# Shaping a minibinder against a transcriptional regulator

The site on this transcriptional regulator poses a mixed chemical problem. Aromatic rings, methionines and prolines offer greasy surface, but beside them lie positively charged side chains and exposed backbone groups. A binder has to cover the nonpolar parts without leaving the polar ones short of partners.

Target sequence: MCCLLDALSETQGEWRHGYDLMKATGLLSGTLYPLLMRMTEQGLVEAEWREPAQPGRPARHAYRLTSAGTALARDLAGSAPGQPFKGALA

Starting design, a helical minibinder of 92 residues: PSEEEYEILAKLFQEMSRAAERLILENASSYEEAVELAKEVYEEMAKKVSSDPLAAELFKKNERWFLSALADVADEAEEELEEAEEEEEEEN

A model of the two together, with the target as the first chain:
């Protein structure tokens, strides 16, 4: 969860595709996607279906942090030096 | 989805991802082929879950999530093919 939150928080407000997140986190899609889905269900991530601009490319979700996800990422980053933040982690 | 439904979905993602990595990355020789192989993985997964009504329902309801995961593997295959082409150009 923490490395996915970090990846999404690096480009706050910008929509990211899953492949970009796979590269940023080192996670395979089979591990990444259950996390994205759970974070979306928890209201931390927003997923939006996107049609591609180029023919021949498949449509797919783009992702970004919600306001709640952004707040959580900032709280965790503020206590990242060896002090896990209490609270909002599920 | 409930916690039970989420656990089923997580297993489906892991099974599909494993099949996709094996089929697409090992066999695609072009991006177009990677996309076609991704469609085959999706169809095979749909057939596999058809014997389990709950899994089939969850797979269908979350189609866009599964399609997104496969699109990412196809993009991974494209990048690997582009890296191979760059290495050949450097040898010239």
């Amino acid at each position: 969860m923490c490395c996915l939150l970090d990846a999404l928080s690096e480009t706050q407000g910008e929509w990211r595709h899953g492949y970009d997140l796979m590269k940023a986190t080192g996670l395979l899609s089979g591990t990444l996607y259950p996390l994205l889905m759970r974070m979306t269900e928890q209201g931390l991530v927003e997923a939006e279906w996107r049609e591609p601009a180029q023919p021949g490319r498949p449509a797919r979700h783009a992702y970004r942090l919600t306001s709640a996800g952004t707040a959580l990422a900032r709280d965790l980053a503020g206590s990242a030096p060896g002090q896990p933040f209490k609270g909002a982690l599920a | 989805p409930s916690e039970e439904e989420y656990e089923i979905l997580a297993k489906l993602f892991q099974e599909m991802s494993r099949a996709a990595e094996r089929l697409i990355l090992e066999n695609a020789s072009s991006y177009e082929e990677a996309v076609e192989l991704a469609k085959e993985v999706y169809e095979e997964m749909a057939k596999k879950v058809s014997s389990d009504p709950l899994a089939a329902e969850l797979f269908k309801k979350n189609e866009r999530w599964f399609l997104s995961a496969l699109a990412d593997v196809a993009d991974e295959a494209e990048e690997e093919l582009e890296e191979a082409e760059e290495e050949e150009e450097e040898e010239n």

However plausible they look, all structures and binding effects here are computed predictions, not measurements. Mutations always refer to the binder, and each mutant is built on and compared with the running best, initially the starting design.

## Y31V, R64A and D72E

Binder Tyr31 in helix 2 lies against target Arg57, and Arg64 in helix 3 against target Trp49. Binder Asp72 nestles by the target's Gly18 and Met22, hydrogen-bonds to its Tyr19 backbone and Tyr33, and pairs with its Arg60. What do Y31V, R64A and D72E do to affinity for the target?

Result: They lower predicted affinity and are dropped. The pose shifts: Val31 still meets target Arg57, Ala64 loses contact, and Glu72 bonds to target Tyr33 and His61 but gives up the Tyr19 bond and the salt bridge. Glutamate may be too long here, though its effect is not isolated.

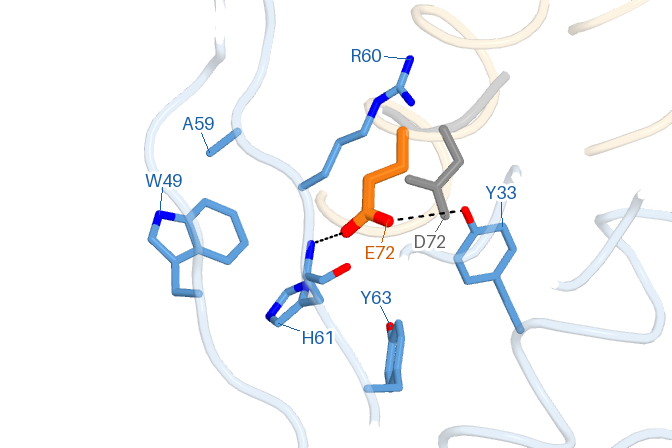
D72E, with the old binder laid onto the new pose, shows the old side chain in gray, the new in orange and target residues including Tyr33, Arg60 and His61 in blue. These views use one predicted model apiece and draw its polar contacts as dashes; the discussion ignores those that don't recur across predictions.

## A69M

Binder Ala69 in helix 3 touches target Tyr33. Would A69M be a gain or a loss for binding?

Result: A predicted gain, and this mutant becomes the running best. Met69 keeps target Tyr33 and also reaches Ser29, probably filling space that alanine leaves empty.

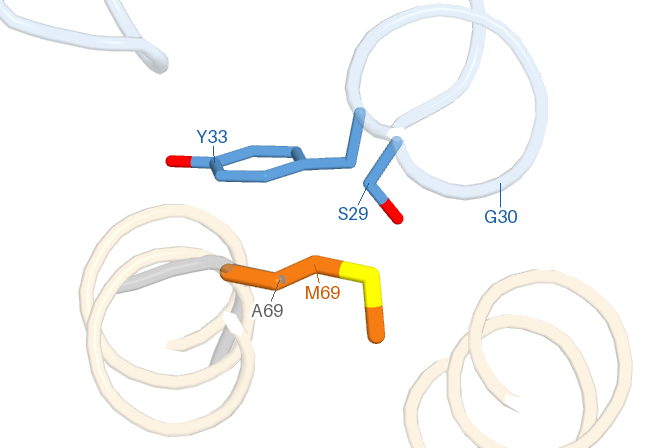
A69M is shown with target Ser29, Gly30 and Tyr33.

## V35H, W65L and S68L

Binder Val35 in helix 2 grazes target Gly56 and Pro58. In helix 3, Trp65 sits among target Tyr33, Leu36, Met37, Thr40, Ala47, His61 and Tyr63, while Ser68 hydrogen-bonds to target Tyr33 and the His61 backbone. Do V35H, W65L and S68L reduce binding?

Result: Yes, they sharply reduce predicted binding and are discarded. No reliable bound structure emerges. Leucine may underfill the tryptophan's pocket and crowd the serine's position, but the mutations cannot be separated.

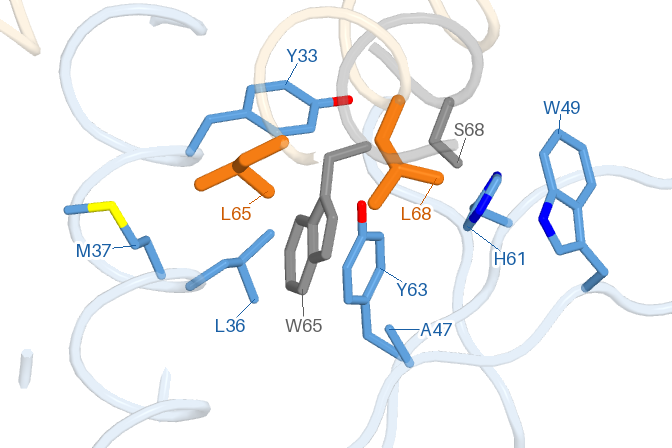
W65L and S68L are shown with target residues including Tyr33, Met37, Trp49 and His61.

## Y6M and L9M

In helix 1, binder Tyr6 contacts target Pro34 and Arg38, hydrogen-bonding to the proline's backbone, and Leu9 meets target Met37. Should Y6M and L9M go into the affinity-maturation round?

Result: Yes; they are predicted to boost binding and join the running best. Met6 loses the hydrogen bond but lies against target Met37 and Arg38, and Met9 keeps target Met37. Flexible nonpolar chains may fit this helix surface better.

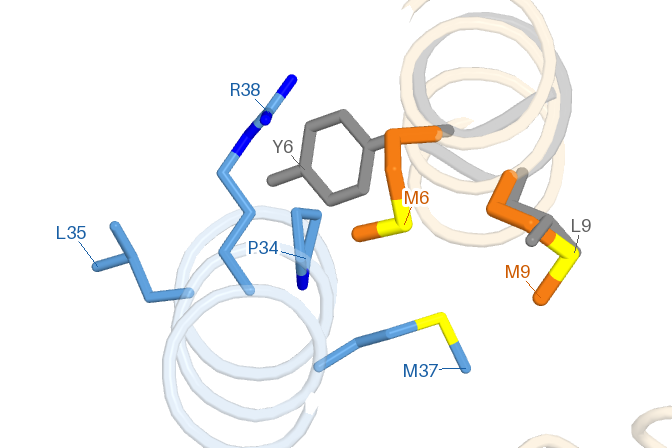
Y6M and L9M appear beside target Pro34, Leu35, Met37 and Arg38.

## P1M, V35L and A56G

The binder's N-terminal Pro1 rests against target Glu41, and Val35 grazes target Pro58. Binder Ala56 in helix 3 has no lasting contact. What happens to binding with P1M, V35L and A56G?

Result: Modelled binding improves, and all three are carried forward. Met1 meets target Met37, Leu35 settles against target Pro58, and Gly56 stays off the interface. Added nonpolar contact is a plausible cause, though no single mutation can take the credit.

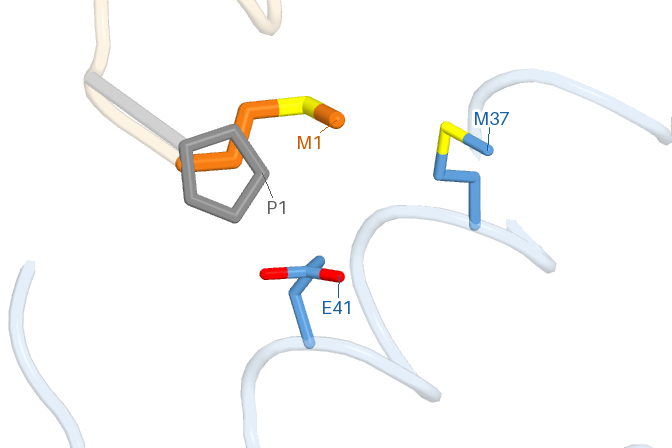
P1M is shown with target Met37 and Glu41.

## E4R, Q14K and E44R

Binder Gln14 in helix 1 brushes target Gly30, while the binder's Glu4 (helix 1) and Glu44 (helix 2) have no regular partner on the target. What do E4R, Q14K and E44R do to affinity?

Result: They leave predicted affinity about unchanged and are not kept. Lys14 hydrogen-bonds to the target's Gly30 backbone, and neither arginine engages. An exposed hydrogen bond may do little more than replace one to water.

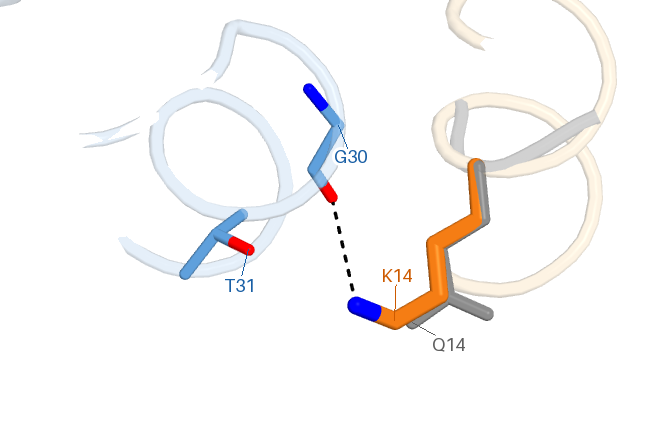
Q14K appears beside target Gly30 and Thr31.

## S51G, R64K and E80R

Binder Arg64 leans on target Trp49; the binder's Ser51 (loop) and Glu80 (helix 3) are outside the interface. Would S51G, R64K and E80R be a gain or a loss?

Result: Neither one, by prediction, so the running best stands. Only Lys64 contacts the target, at Trp49 and His61. Its slender, positively charged chain seems a fair substitute for arginine.

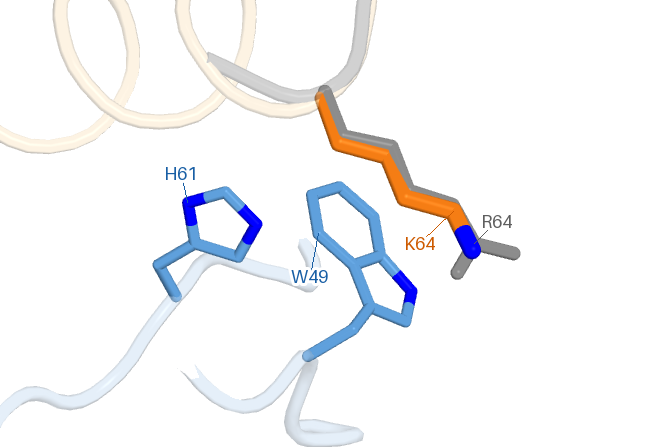
R64K is shown with target Trp49 and His61.

## Q14K, E44R and R64K

Binder Gln14 skims target Gly30, binder Glu44 has no steady contact, and binder Arg64 meets target Trp49. Do Q14K, E44R and R64K reduce binding?

Result: No, predicted binding holds, though the mutant is not adopted. Lys14 touches target Gly30, Lys64 keeps target Trp49, and Arg44 stays clear, so the interface is probably much as before.

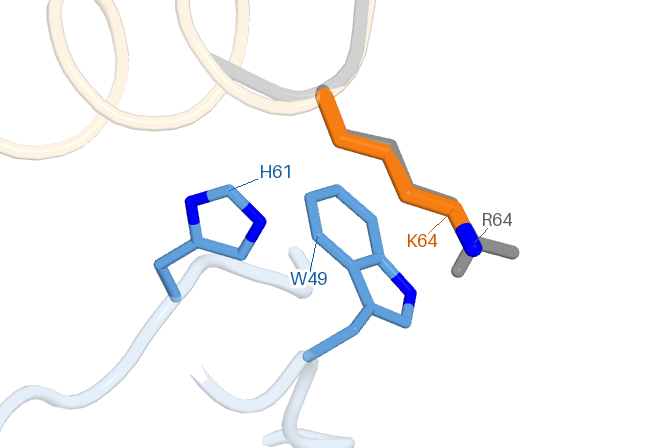
R64K appears beside target Trp49 and His61.

## V73I

Binder Val73 in helix 3 only just reaches target Ser29. Should V73I go into affinity maturation?

Result: Optional; computed binding seems unaffected, and it is left out. Ile73 makes fuller contact with target Ser29, while binder Ser68 loses its packing against target Tyr33. The changes may cancel.

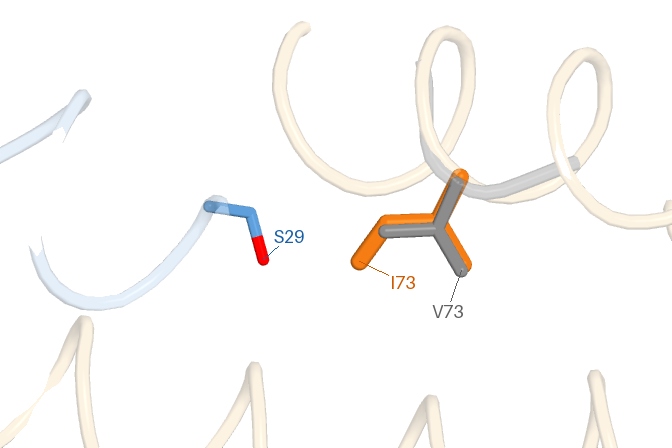
V73I is shown with target Ser29.

## R64W

Binder Arg64 lies against the target's Trp49. What happens to binding when the binder carries R64W?

Result: Predicted binding deteriorates greatly, and the mutation is rejected. Trp64 touches target Trp49 and His61, but binder Leu67 loses its hold on Trp49. A rigid, bulky ring may disturb packing that arginine and lysine allow, although the contacts hardly explain so large a loss.

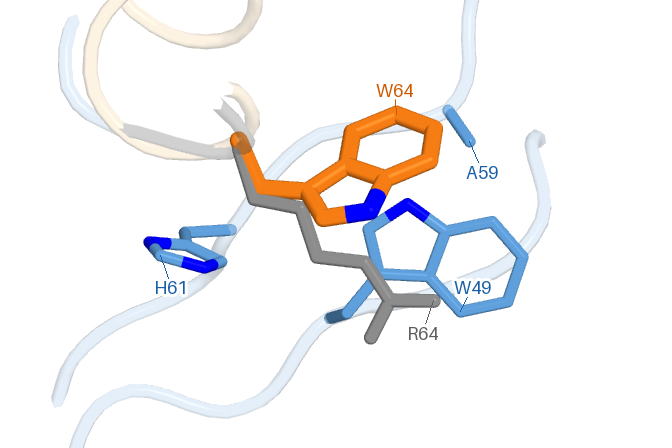
R64W appears with target Trp49, Ala59 and His61.

## R64W, D75V and E78W

Along binder helix 3, Arg64 meets target Trp49, Asp75 touches target Tyr19 and forms salt bridges with Arg57 and Arg60, and Glu78 pairs with target Arg57. What do R64W, D75V and E78W do to affinity?

Result: They lower predicted affinity steeply and are dropped. Trp64 meets target His61, Val75 touches target Pro58 and Arg60, and Trp78 disengages. Helix 1 also loses contacts. The missing salt bridges probably hurt, but R64W alone already causes a large loss.

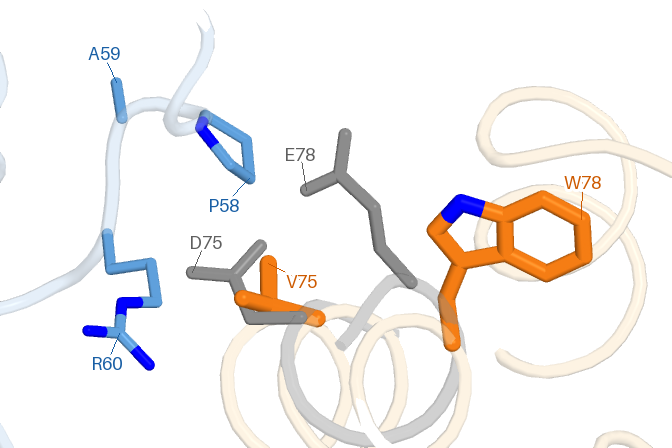
D75V and E78W are shown with target Pro58, Ala59 and Arg60, the old binder laid onto the new pose.

## Y31H and D75Y

Binder Tyr31 rests against target Arg57, and binder Asp75 pairs with target Arg57 and Arg60. Would Y31H and D75Y be a gain or a loss?

Result: A large predicted loss, so neither is kept. His31 merely grazes target Arg57 and Pro58. Tyr75 touches target Tyr19, Arg57 and Arg60 but cannot form salt bridges. The arginines seem to lose both packing and a countercharge.

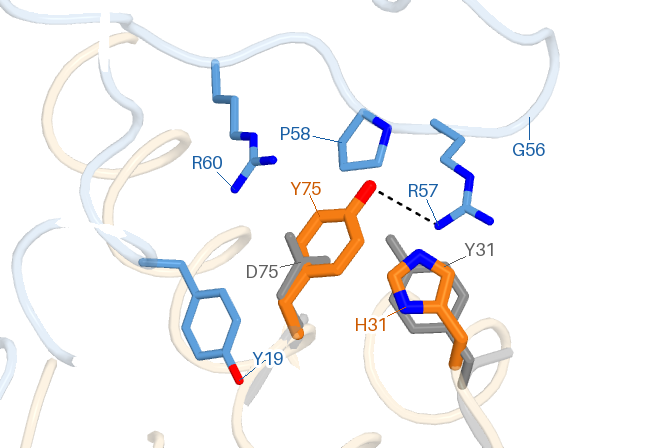
D75Y and Y31H appear with target residues including Tyr19, Arg57 and Arg60.

## Q14K and S17G

In helix 1, binder Gln14 brushes target Gly30, and Ser17 hydrogen-bonds to target Ser29 and the Gly30 backbone. Do Q14K and S17G reduce binding?

Result: No, modelled binding holds, and the running best is unchanged. Lys14 and Gly17 make only glancing contact, suggesting that the serine's hydrogen bonds contribute little overall.

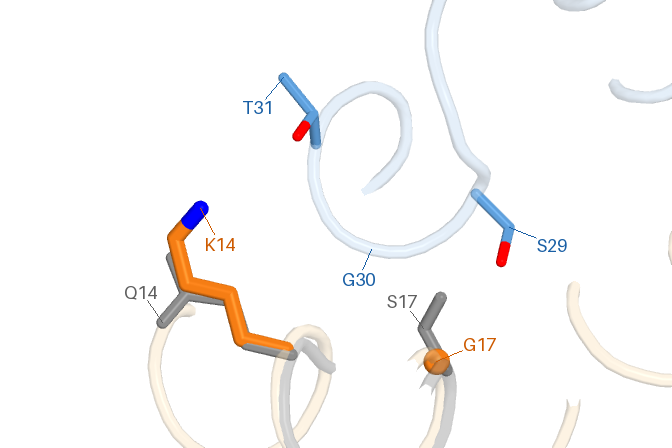
S17G and Q14K are shown with target Ser29, Gly30 and Thr31.

## R64K, E85K and E88A

Binder Arg64 contacts target Trp49, whereas Glu85 and Glu88, late in binder helix 3, lie off the interface. Should R64K, E85K and E88A go into affinity maturation?

Result: Optional; predicted binding seems unaffected, and they are set aside. Lys64 retains target Trp49, and the other positions remain out of contact, which probably makes their charge unimportant.

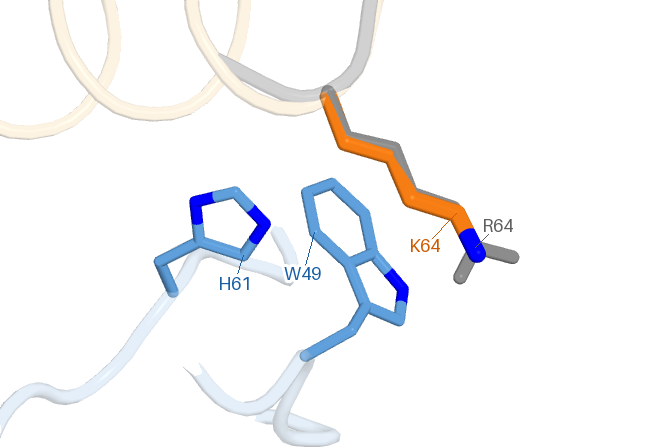
R64K is drawn with target Trp49 and His61.

## M1K, W65V and E78D

Binder Met1 touches target Met37, Trp65 fills the target pocket around Tyr33, Met37 and Tyr63, and Glu78 pairs with target Arg57. What happens to binding with M1K, W65V and E78D?

Result: Binding is expected to deteriorate, so the mutant is discarded. Lys1 adds a salt bridge to target Glu41, and Asp78 keeps the one to target Arg57. Val65, however, reaches only target Tyr33 and His61, making the underfilled pocket the likeliest cause.

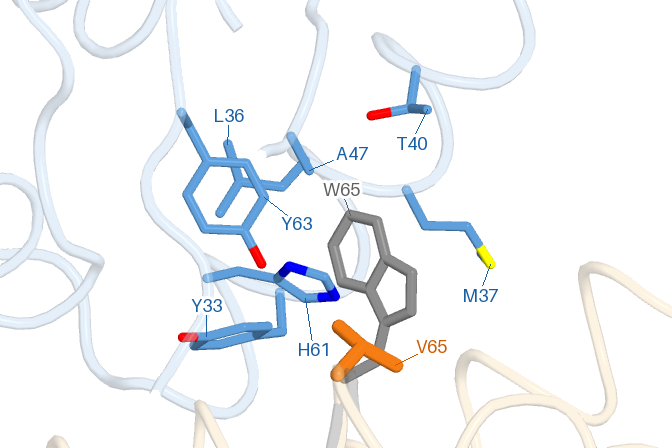
W65V appears among target residues including Tyr33, Leu36, Met37, His61 and Tyr63.

## R64W and D72M

Binder Arg64 leans on target Trp49. Binder Asp72 hydrogen-bonds to the target's Gly18 and Tyr19 backbone and to its Tyr33, and pairs with its Arg60. What do R64W and D72M do to affinity?

Result: They lower computed affinity greatly and are rejected. Trp64 meets target Trp49 and His61. Met72 touches target Gly18, Tyr19, Met22, Ser29 and Tyr33 without the polar bonds. That trade is probably unfavorable, but R64W could explain the loss by itself.

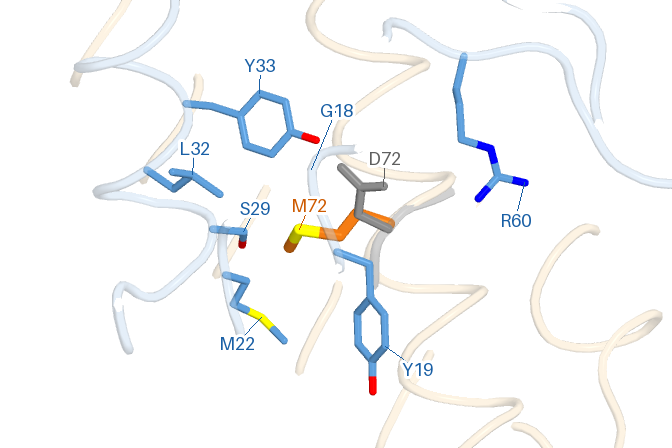
D72M is shown with target residues including Gly18, Tyr19, Met22, Tyr33 and Arg60.

## D75Y

Binder Asp75 sits against target Tyr19 and offsets the charge of target Arg57 and Arg60. Would D75Y alone be a gain or a loss?

Result: A predicted loss, so aspartate stays. Tyr75 keeps the same neighbors without the salt bridges, which suggests that charge matters here. The loss is smaller than when Y31H accompanies it, implying that binder Tyr31 also contributes.

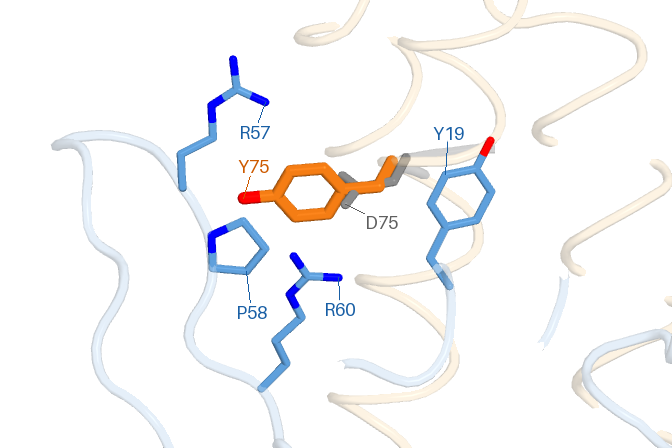
D75Y appears with target Tyr19, Arg57, Pro58 and Arg60.

## Q14T, E21D and M69Q

In binder helix 1, Gln14 and Glu21 skim target Gly30 and Leu28, respectively. Binder Met69 lies against target Ser29 and Tyr33. Do Q14T, E21D and M69Q reduce binding?

Result: No, predicted binding holds, but they are not carried forward. Thr14 remains marginal and Asp21 loses contact. Gln69 keeps methionine's partners and hydrogen-bonds to target Ser29, so reach may matter more than greasiness here.

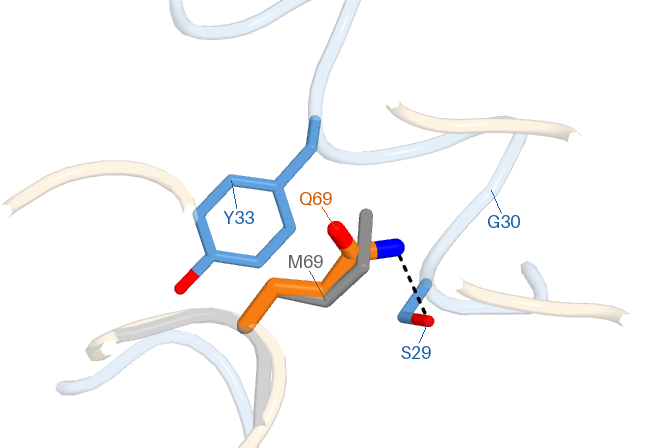
M69Q is shown with target Ser29, Gly30 and Tyr33.

## E44R

Binder Glu44 in helix 2 makes no lasting contact with the target. Should E44R go into affinity maturation?

Result: Optional; modelled binding seems unaffected, and the running best stands. Arg44 is also out of contact, which probably explains why reversing the charge does so little.

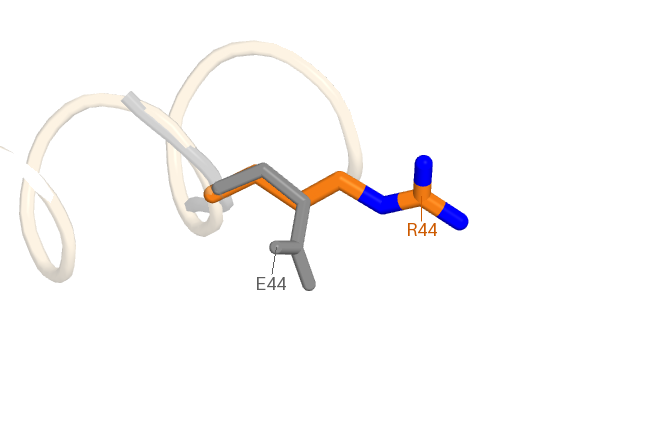
E44R is shown with no target residue close enough to be drawn.

## The final design and what the target wants

The overall best carries P1M, Y6M, L9M, V35L, A56G and A69M. It is predicted to bind far better than the start, with a confidently modelled interface.

Final sequence: MSEEEMEIMAKLFQEMSRAAERLILENASSYEEALELAKEVYEEMAKKVSSDPLAGELFKKNERWFLSMLADVADEAEEELEEAEEEEEEEN

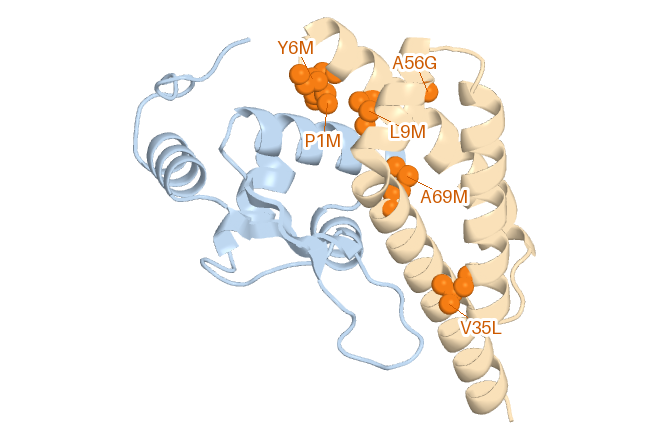
The final complex shows the target in pale blue and the binder in pale orange, with side chains that differ from the start as orange spheres.

The predictions favor an interface built on binder helix 3, with a large aromatic Trp65 in the pocket, a small polar Ser68 at the target's His61 backbone, and a short acidic Asp72 by target Tyr19 and Arg60. The evidence for these comes from combined mutations. The case for an acid at binder position 75, facing target Arg57 and Arg60, is more direct.

Around that core, they favor a longer side chain at binder position 69, methionine or possibly glutamine, and a flexible arginine or lysine at 64. Methionines at 1, 6 and 9 around target Met37, and Leu35 against target Pro58, are favored as parts of combined mutations. Charge changes away from the interface offer little. The predictions argue against tryptophan at 64, shrinking the side chain at 65, and removing the acids that face the target's arginines.